The target is TPD1 protein homolog 1-like, from Pentapetalae.

Target sequence: MNRIGGECSKDDVAIYQGPTEPLPDGVPTYTVQILNVCASDCSISDIHVSCGWFSSARLVNPSVFRRIYYDDCLVNDGNALGPGDGISFQYANSFPYPLSVSAVSC

Starting nanobody, numbered sequentially along the chain: QVQLQESGGGLVQAGGSLRLSCAASGNAFASGVMGWYRQAPGKERELVASILIFGYAIYADSVKGRFTISRDNAKNTVYLQMNSLKPEDTAVYYCAAANFSSDSFSIGKESSFDYWGQGTQVTVSS

This is the structural model for those sequences.
């Protein structure tokens, strides 16, 4: 199935999350990578992630990932990710937050 | 700084297999992307395969189904299993890694890789 340039969906954004080495005080950490996996030349912006009450004991760069409203986190400050481009961050919390793409713009 | 050391290259008959390894030293492993590029005589360097920390990988069309990239995060090592080798696979194979302090990355763009190994020669005879 062919895509017309500029079309995309939230399925074209992948989220990978896994545990990483805890902070020295023992607080667990998790690494998150969010990536545009579009097979065509689609550019994806205004990526929002369902994130509950996301918070981190370790500062996460707010231009990379931040909660703007309950269950609404903004990726890359709303800026576009091209095909194969992504962002990465680590957060610290007692448990991993479930993260899923909720909205994108093409 | 980060140093990458490739191993496993050599001469092999068509249809054979080789396994390349790339060990990263220093702070090579934070949230990095690691990959393999190759350059044949008279050709531009091209992506072979690239892999994220949690295993998402991409491959060049020419190697898909024959080559498998993997990584062992505990050893800071990335591998390339090359099966069903063809004379066209003859090249110098370079290990590459992205800057580990960056919040952004590209899995497929050569310019996003900051560190490169010295290369290992793979020669596939007919």
């Amino acid at each position: 199935m062919n895509r017309i340039g500029g079309e995309c969906s939230k399925d074209d954004v992948a989220i990978y999350q896994g545990p990483t080495e805890p902070l020295p005080d023992g607080v667990p950490t998790y690494t998150v990578q969010i990536l545009n996996v579009c097979a065509s030349d689609c550019s994806i912006s205004d990526i929002h992630v369902s994130c509950g009450w996301f918070s981190s004991a370790r500062l996460v760069n707010p231009s990379v990932f931040r909660r703007i409203y309950y269950d609404d986190c903004l990726v890359n400050d709303g800026n576009a990710l091209g095909p194969g481009d992504g962002i990465s961050f680590q957060y610290a919390n007692s448990f991993p937050y479930p993260l899923s793409v909720s909205a994108v713009s093409c | 700084q980060v140093q990458l050391q490739e191993s496993g290259g050599g001469l092999v008959q068509a249809g054979g297999s080789l396994r390349l390894s790339c060990a990263a030293s220093g702070n090579a492993f934070a949230s990095g992307v690691m990959g393999w590029y190759r350059q044949a005589p008279g050709k531009e360097r091209e992506l072979v395969a690239s892999i994220l920390i949690f295993g998402y990988a991409i491959y060049a069309d020419s190697v898909k189904g024959r080559f498998t990239i993997s990584r062992d995060n505990a050893k800071n090592t990335v591998y390339l299993q090359m099966n069903s080798l063809k004379p066209e696979d003859t090249a110098v194979y370079y290990c590459a890694a992205a800057n580990f302090s960056s919040d952004s990355f590209s899995i497929g763009k050569e310019s996003s890789f900051d560190y490169w190994g010295q290369g290992t020669q793979v020669t596939v005879s007919s």

All structures and binding effects here are computed, not measured.

## Mutant 1: F54L/S104T

The predicted outcome of F54L/S104T is improved engagement of the target. In CDR2, leucine keeps phenylalanine's contacts with target Y16, Q17 and T31, trading G18 for Q33, while binder L52 gains target L35. The smaller side chain may let the loop settle differently. In CDR3, T104 stays at the fringe of the interface. Neither mutation can be credited alone, and both enter the baseline.

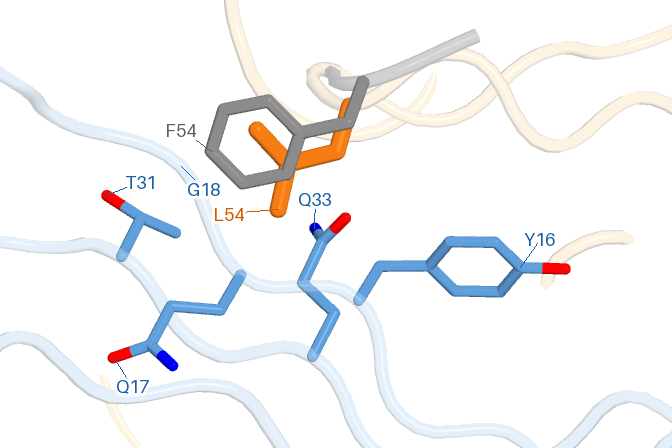
F54L beside target Y16, Q17, G18, T31 and Q33, with the old side chain gray, the new one orange and the target's residues blue. In every panel, a dashed line is a polar contact in that particular model; only those that persist from model to model count as bonds in the text.

## Mutant 2: I53L/D103E

For binding, I53L/D103E is predicted to be about inconsequential. Position 53 only grazes the target with either side chain. The longer E103 preserves aspartate's hydrogen bond to target N61, its contact with V64 and its backbone pairing with S88, which probably explains the tolerance. The baseline stays.

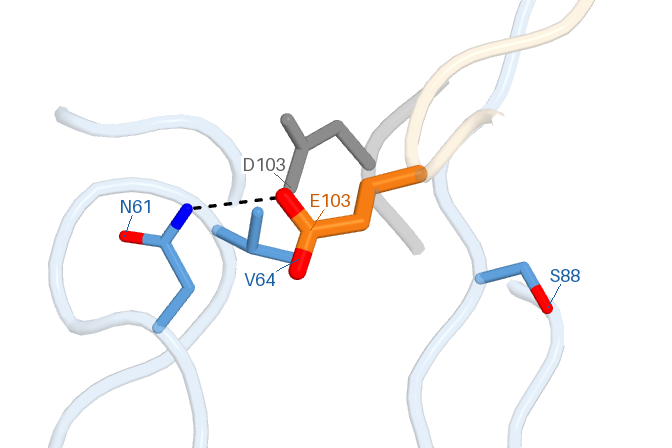
D103E with target N61, V64 and S88.

## Mutant 3: G32N/I107M

With G32N/I107M engineered in, the target is expected to find this binder a tighter partner. Glycine 32 in CDR1 makes no lasting contact, whereas asparagine hydrogen-bonds to target S88. M107 keeps isoleucine's backbone bond to target G84, though with less packing there. The new polar contact may help, but the mutations are not tested apart. Both are carried forward.

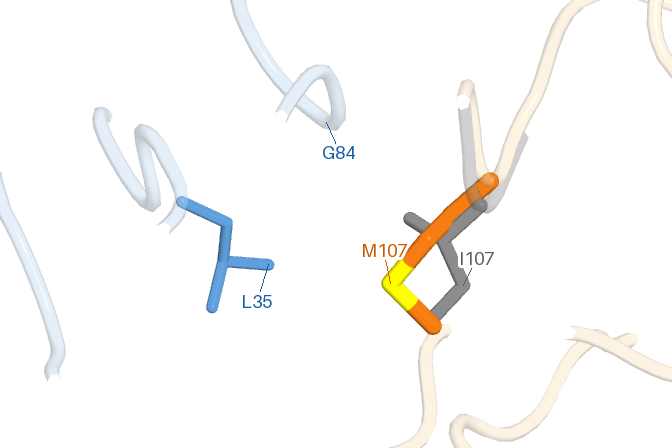
I107M with target L35 and G84.

## Mutant 4: S102L/T104N

S102L/T104N seems, in the model, to leave affinity about intact. Position 102 stays clear of the target as serine or leucine. N104 turns a glancing contact with target N76 into a hydrogen bond, while binder N32 loses its bond to target S88. The two effects may cancel, and neither mutation is kept.

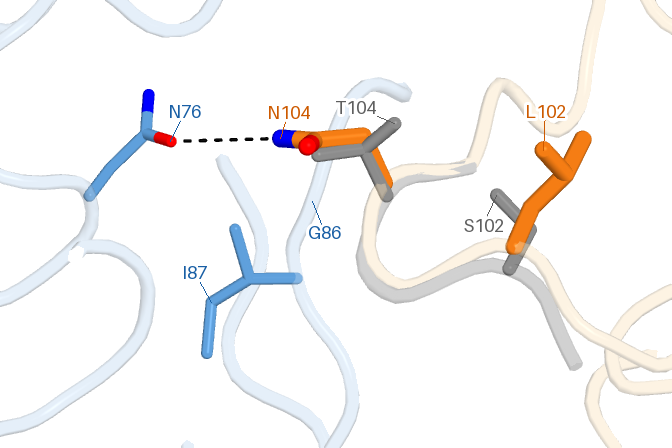
T104N and S102L, shown with target N76, G86 and I87.

## Mutant 5: L52T/F105Q

Consider L52T/F105Q. Relative to the baseline, predicted affinity is sharply lowered. F105 lies across target L35, G86, I87 and S88, and glutamine retains only the backbone bond to G86. T52 gains a hydrogen bond to target Q33 but lets go of L35. Both mutations thus withdraw nonpolar cover from the same target leucine, a likely reason for the drop. The baseline stands.

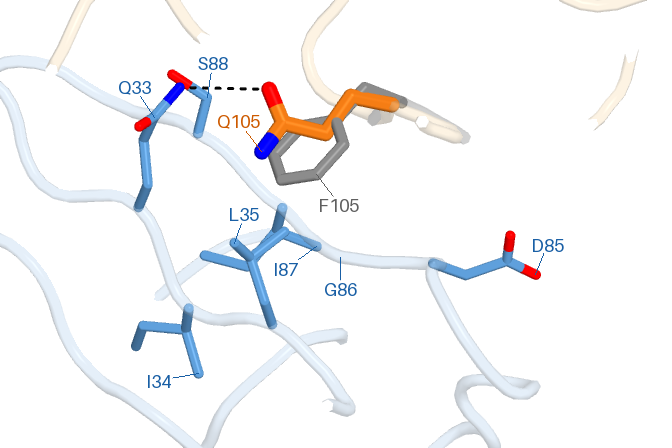
F105Q with target Q33 to L35 and D85 to S88.

## Mutant 6: V33L/G108F

Introducing V33L/G108F is predicted to raise binding. Binder residue 33 has no lasting contact before or after, but F108 rests a ring against target P83 and G84, where glycine offered nothing. Aromatic rings often stack well on proline and exposed backbone, so this is the likelier contributor, though it is not isolated. Binder N32 also gains a backbone bond to target Q33, while binder K109 loses its salt bridge to target D85. This mutant becomes the baseline.

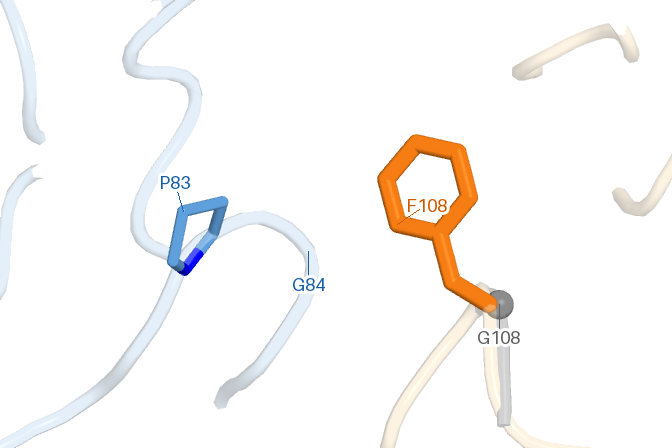
G108F with target P83 and G84.

## Mutant 7: S106V/M107L

The computed outcome of S106V/M107L is a large loss of engagement. Valine lacks the hydroxyl with which S106 bonds to target D85, and L107 loses methionine's backbone pairing with target G84. Binder N32 and L54 also lose their bonds to target Q33, suggesting that loosening this stretch of CDR3 unsettles the other loops. The pair is dropped.

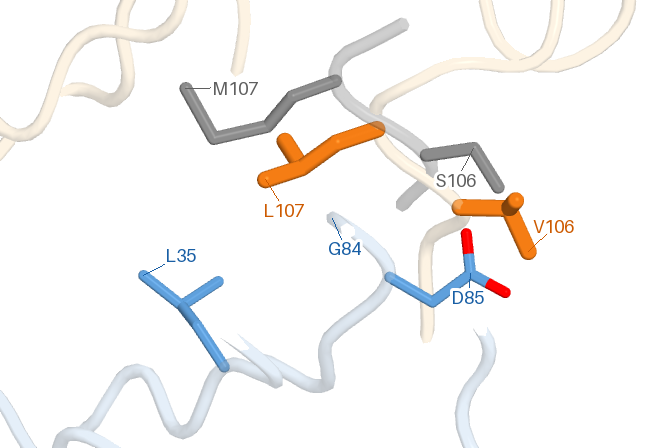
S106V and M107L with target L35, G84 and D85.

## Mutant 8: L54Q/T104P

For binding, L54Q/T104P is predicted to be very harmful. The model cannot place this binder reliably, so there are no new contacts to read. Glutamine puts a polar group where leucine nestles against target Y16, Q17, T31 and Q33. Proline may distort CDR3 between D103 and F105, which both pair with the target's backbone. Either could be responsible, and neither is kept.

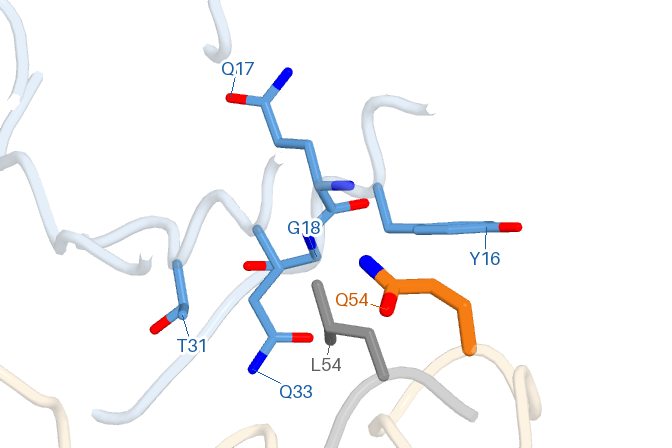
L54Q with target Y16, Q17, G18, T31 and Q33.

## Mutant 9: Y56D/F108S

Given Y56D/F108S, the target is expected to find the binder a far looser partner. Y56 in CDR2 covers target Y16, L35 and V37, while the short, charged aspartate reaches only Y16, with which it forms a hydrogen bond. S108 gives up the contact with target P83 and G84. One new polar bond apparently cannot replace two rings, and the baseline is unchanged.

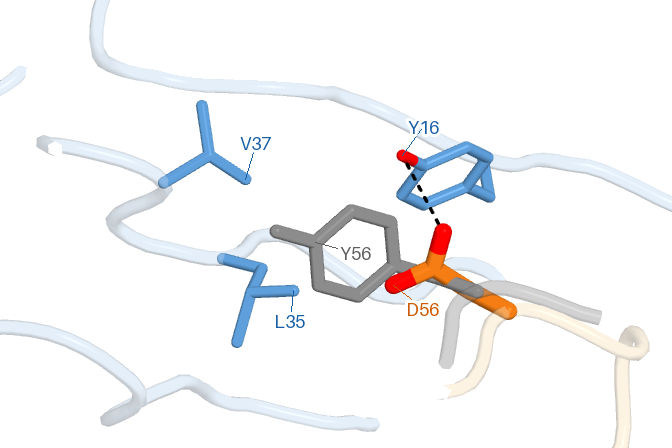
Y56D with target Y16, L35 and V37.

## Mutant 10: L52T/F108W

L52T/F108W seems to diminish modelled affinity. T52 only brushes target Q33 and L35, which leucine holds closely, and binder L54 slips off target Q17 and T31. W108 hydrogen-bonds to the backbone of target P83 in place of phenylalanine's packing. New contacts elsewhere, including binder M107 against target L35, do not appear to compensate. Both mutations are set aside.

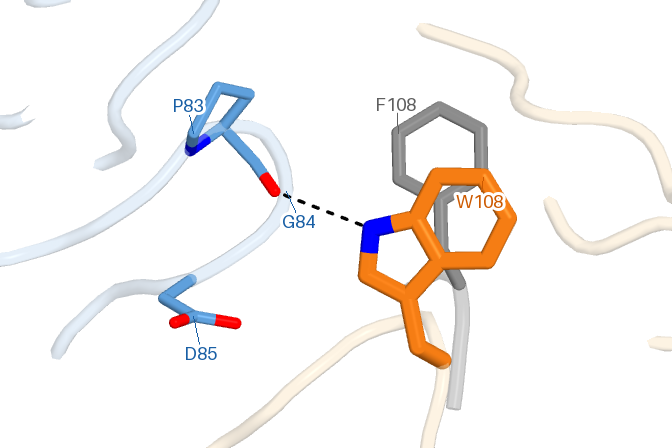
F108W with target P83, G84 and D85.

## Mutant 11: F29Y/F105Y

Take F29Y/F105Y. Against the baseline, computed affinity is greatly lowered. Position 29 in CDR1 stays off the target with either ring. Y105 keeps target G86, I87 and S88 but loses L35 and D85, and binder N32 loses its hydrogen bonds to the target. The added hydroxyl at 105 may fit poorly, echoing the loss of L35 with glutamine, although F29Y cannot be cleared. The baseline holds.

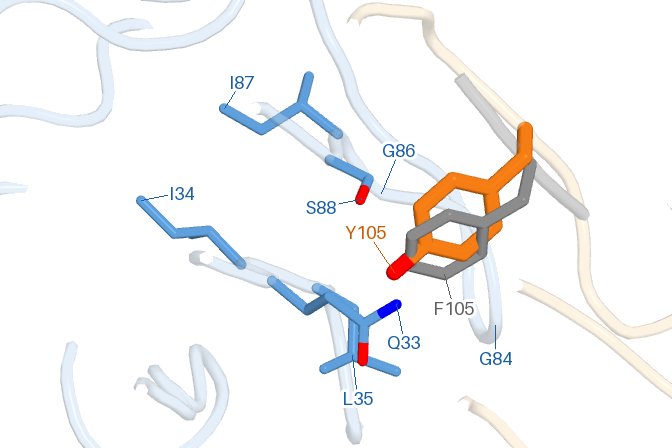
F105Y with target Q33 to L35, G84 and G86 to S88.

## Mutant 12: L54A/Y56R

Introducing L54A/Y56R is predicted to lower binding steeply. A54 merely skims target Y16, and R56 abandons tyrosine's nonpolar patch for a hydrogen bond to the backbone of target C38. The whole binder shifts, bringing its F29 against target Y16, Q17 and G18. The original CDR2 side chains probably help fix the binder's orientation, and they stay.

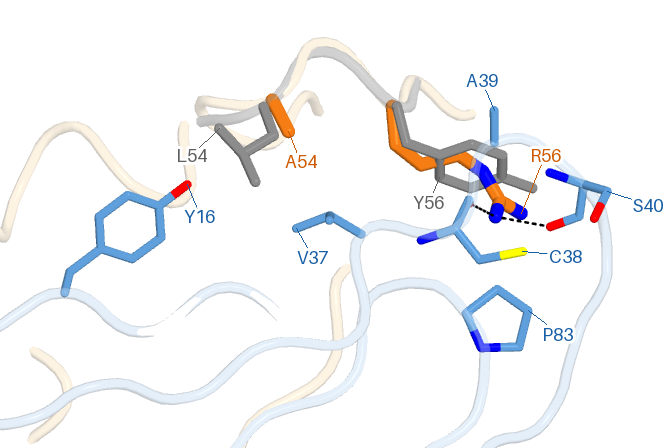
Y56R and L54A, with the old binder laid onto the new pose, beside target Y16, V37 to S40 and P83.

## Mutant 13: F29W/T104R

The predicted outcome of F29W/T104R is essentially no change in engagement. W29 remains away from the target. R104 reaches further than threonine and hydrogen-bonds to target S63 and N76. As with asparagine here, extra bonds bring no clear gain, perhaps because water competes for these peripheral groups. Neither mutation is adopted.

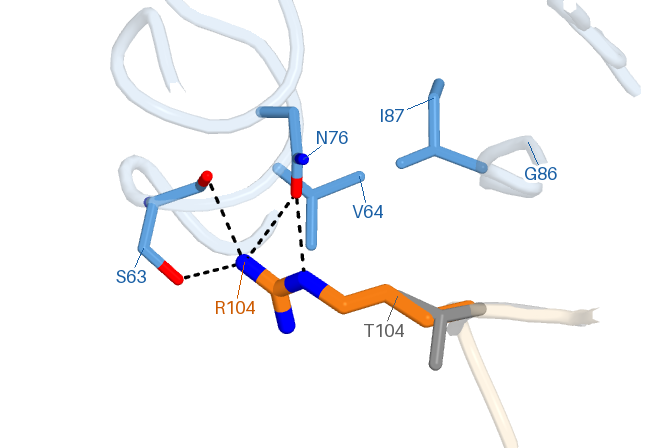
T104R with target S63, V64, N76, G86 and I87.

## Mutant 14: L54Y/K109L

For binding, L54Y/K109L is computed to be strongly harmful. Y54 adds hydrogen bonds to the backbone of target G18 and T31, but leucine's backbone bond to Q33 disappears. So do the bonds from binder N32 and the one between binder D103 and target N61. L109 drops lysine's faint contact with target D85. Accommodating the tyrosine hydroxyl may pull the binder askew, though losing the charge could also matter. The baseline remains.

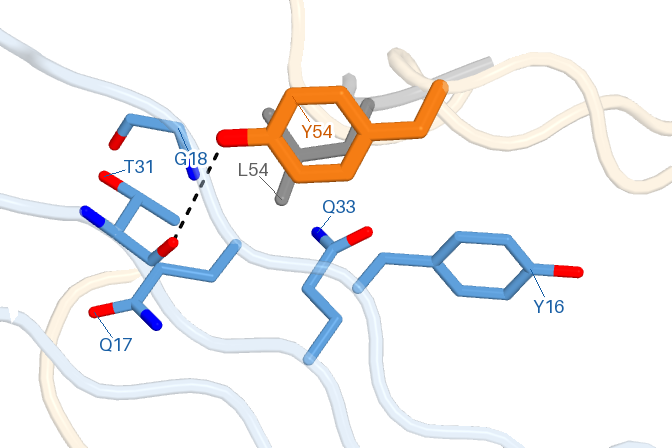
L54Y with target Y16, Q17, G18, T31 and Q33.

## Mutant 15: L52S/M107Y

With L52S/M107Y, the target is expected to find the binder a much looser partner. S52 hydrogen-bonds to target Q33 but gives up leucine's packing against Q33 and L35. Y107 touches target L35 and keeps the backbone bond to G84, while binder N32 and L54 lose their bonds to the target. As in the threonine mutants, a small polar residue at 52 is a plausible cause. The pair is discarded.

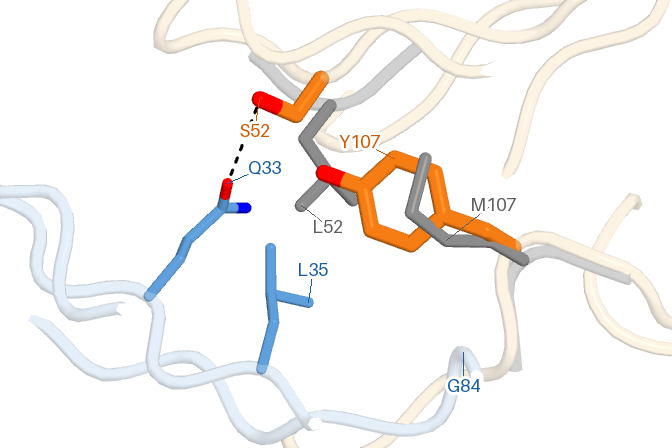
M107Y and L52S with target Q33, L35 and G84.

## Mutant 16: I53L/L54F

I53L/L54F seems to leave predicted affinity roughly intact. The restored F54 again touches target G18 instead of Q33, while L53 moves against target T31 and takes over the backbone bond to Q33. Binder N32 and F105 lose contacts with target S88 at little apparent cost. Either leucine or phenylalanine can therefore serve at 54, at least with this neighbor. The baseline is retained.

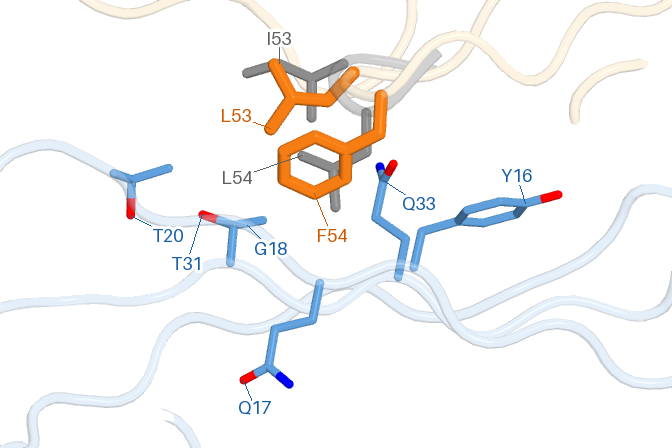
L54F and I53L with target Y16, Q17, G18, T20, T31 and Q33.

## The resulting design

The best design overall is mutant 6, carrying G32N/V33L/F54L/S104T/I107M/G108F. It is predicted to bind far better than the starting nanobody, with a confidently modelled interface.

Final sequence: QVQLQESGGGLVQAGGSLRLSCAASGNAFASNLMGWYRQAPGKERELVASILILGYAIYADSVKGRFTISRDNAKNTVYLQMNSLKPEDTAVYYCAAANFSSDTFSMFKESSFDYWGQGTQVTVSS

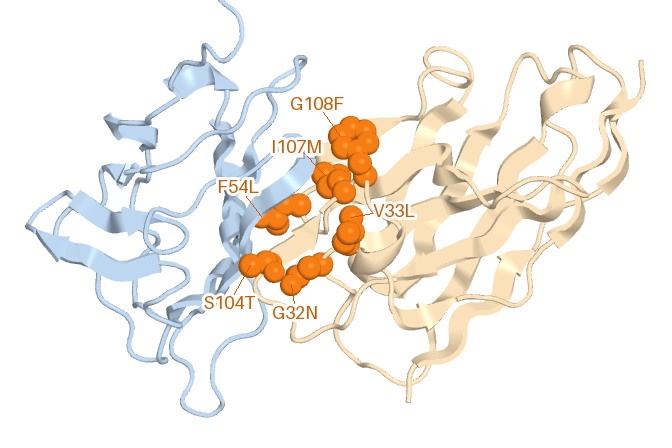
The whole final complex, with the target pale blue, the binder pale orange and the side chains that differ from the start as orange spheres.

## What this target wants

The predictions favor nonpolar cover over the target strands bearing Y16, T31, Q33 and L35. CDR2 supplies it with L52, leucine or phenylalanine at 54, and Y56, which extends to target V37.

In CDR3, they favor backbone pairing from binder positions 103, 105 and 107 to target S88, G86 and G84. The preferred side chains along this stretch are aspartate or glutamate at 103 for target N61, phenylalanine at 105 for L35, serine at 106 for D85, methionine at 107, and phenylalanine at 108 for P83. In CDR1, N32 adds hydrogen bonds to target Q33 and S88, though the latter appears dispensable.

Binder positions 29, 53, 102 and 104 tolerate some variation without a predicted gain. The changes to avoid are small or polar replacements at 52, 54 and 56, glutamine or tyrosine at 105, removal of the hydroxyl at 106 or the ring at 108, and probably proline at 104. Since mutations come in pairs, these individual preferences are inferences. The recurring pattern is that new hydrogen bonds do not make up for lost nonpolar packing in the modelled binding.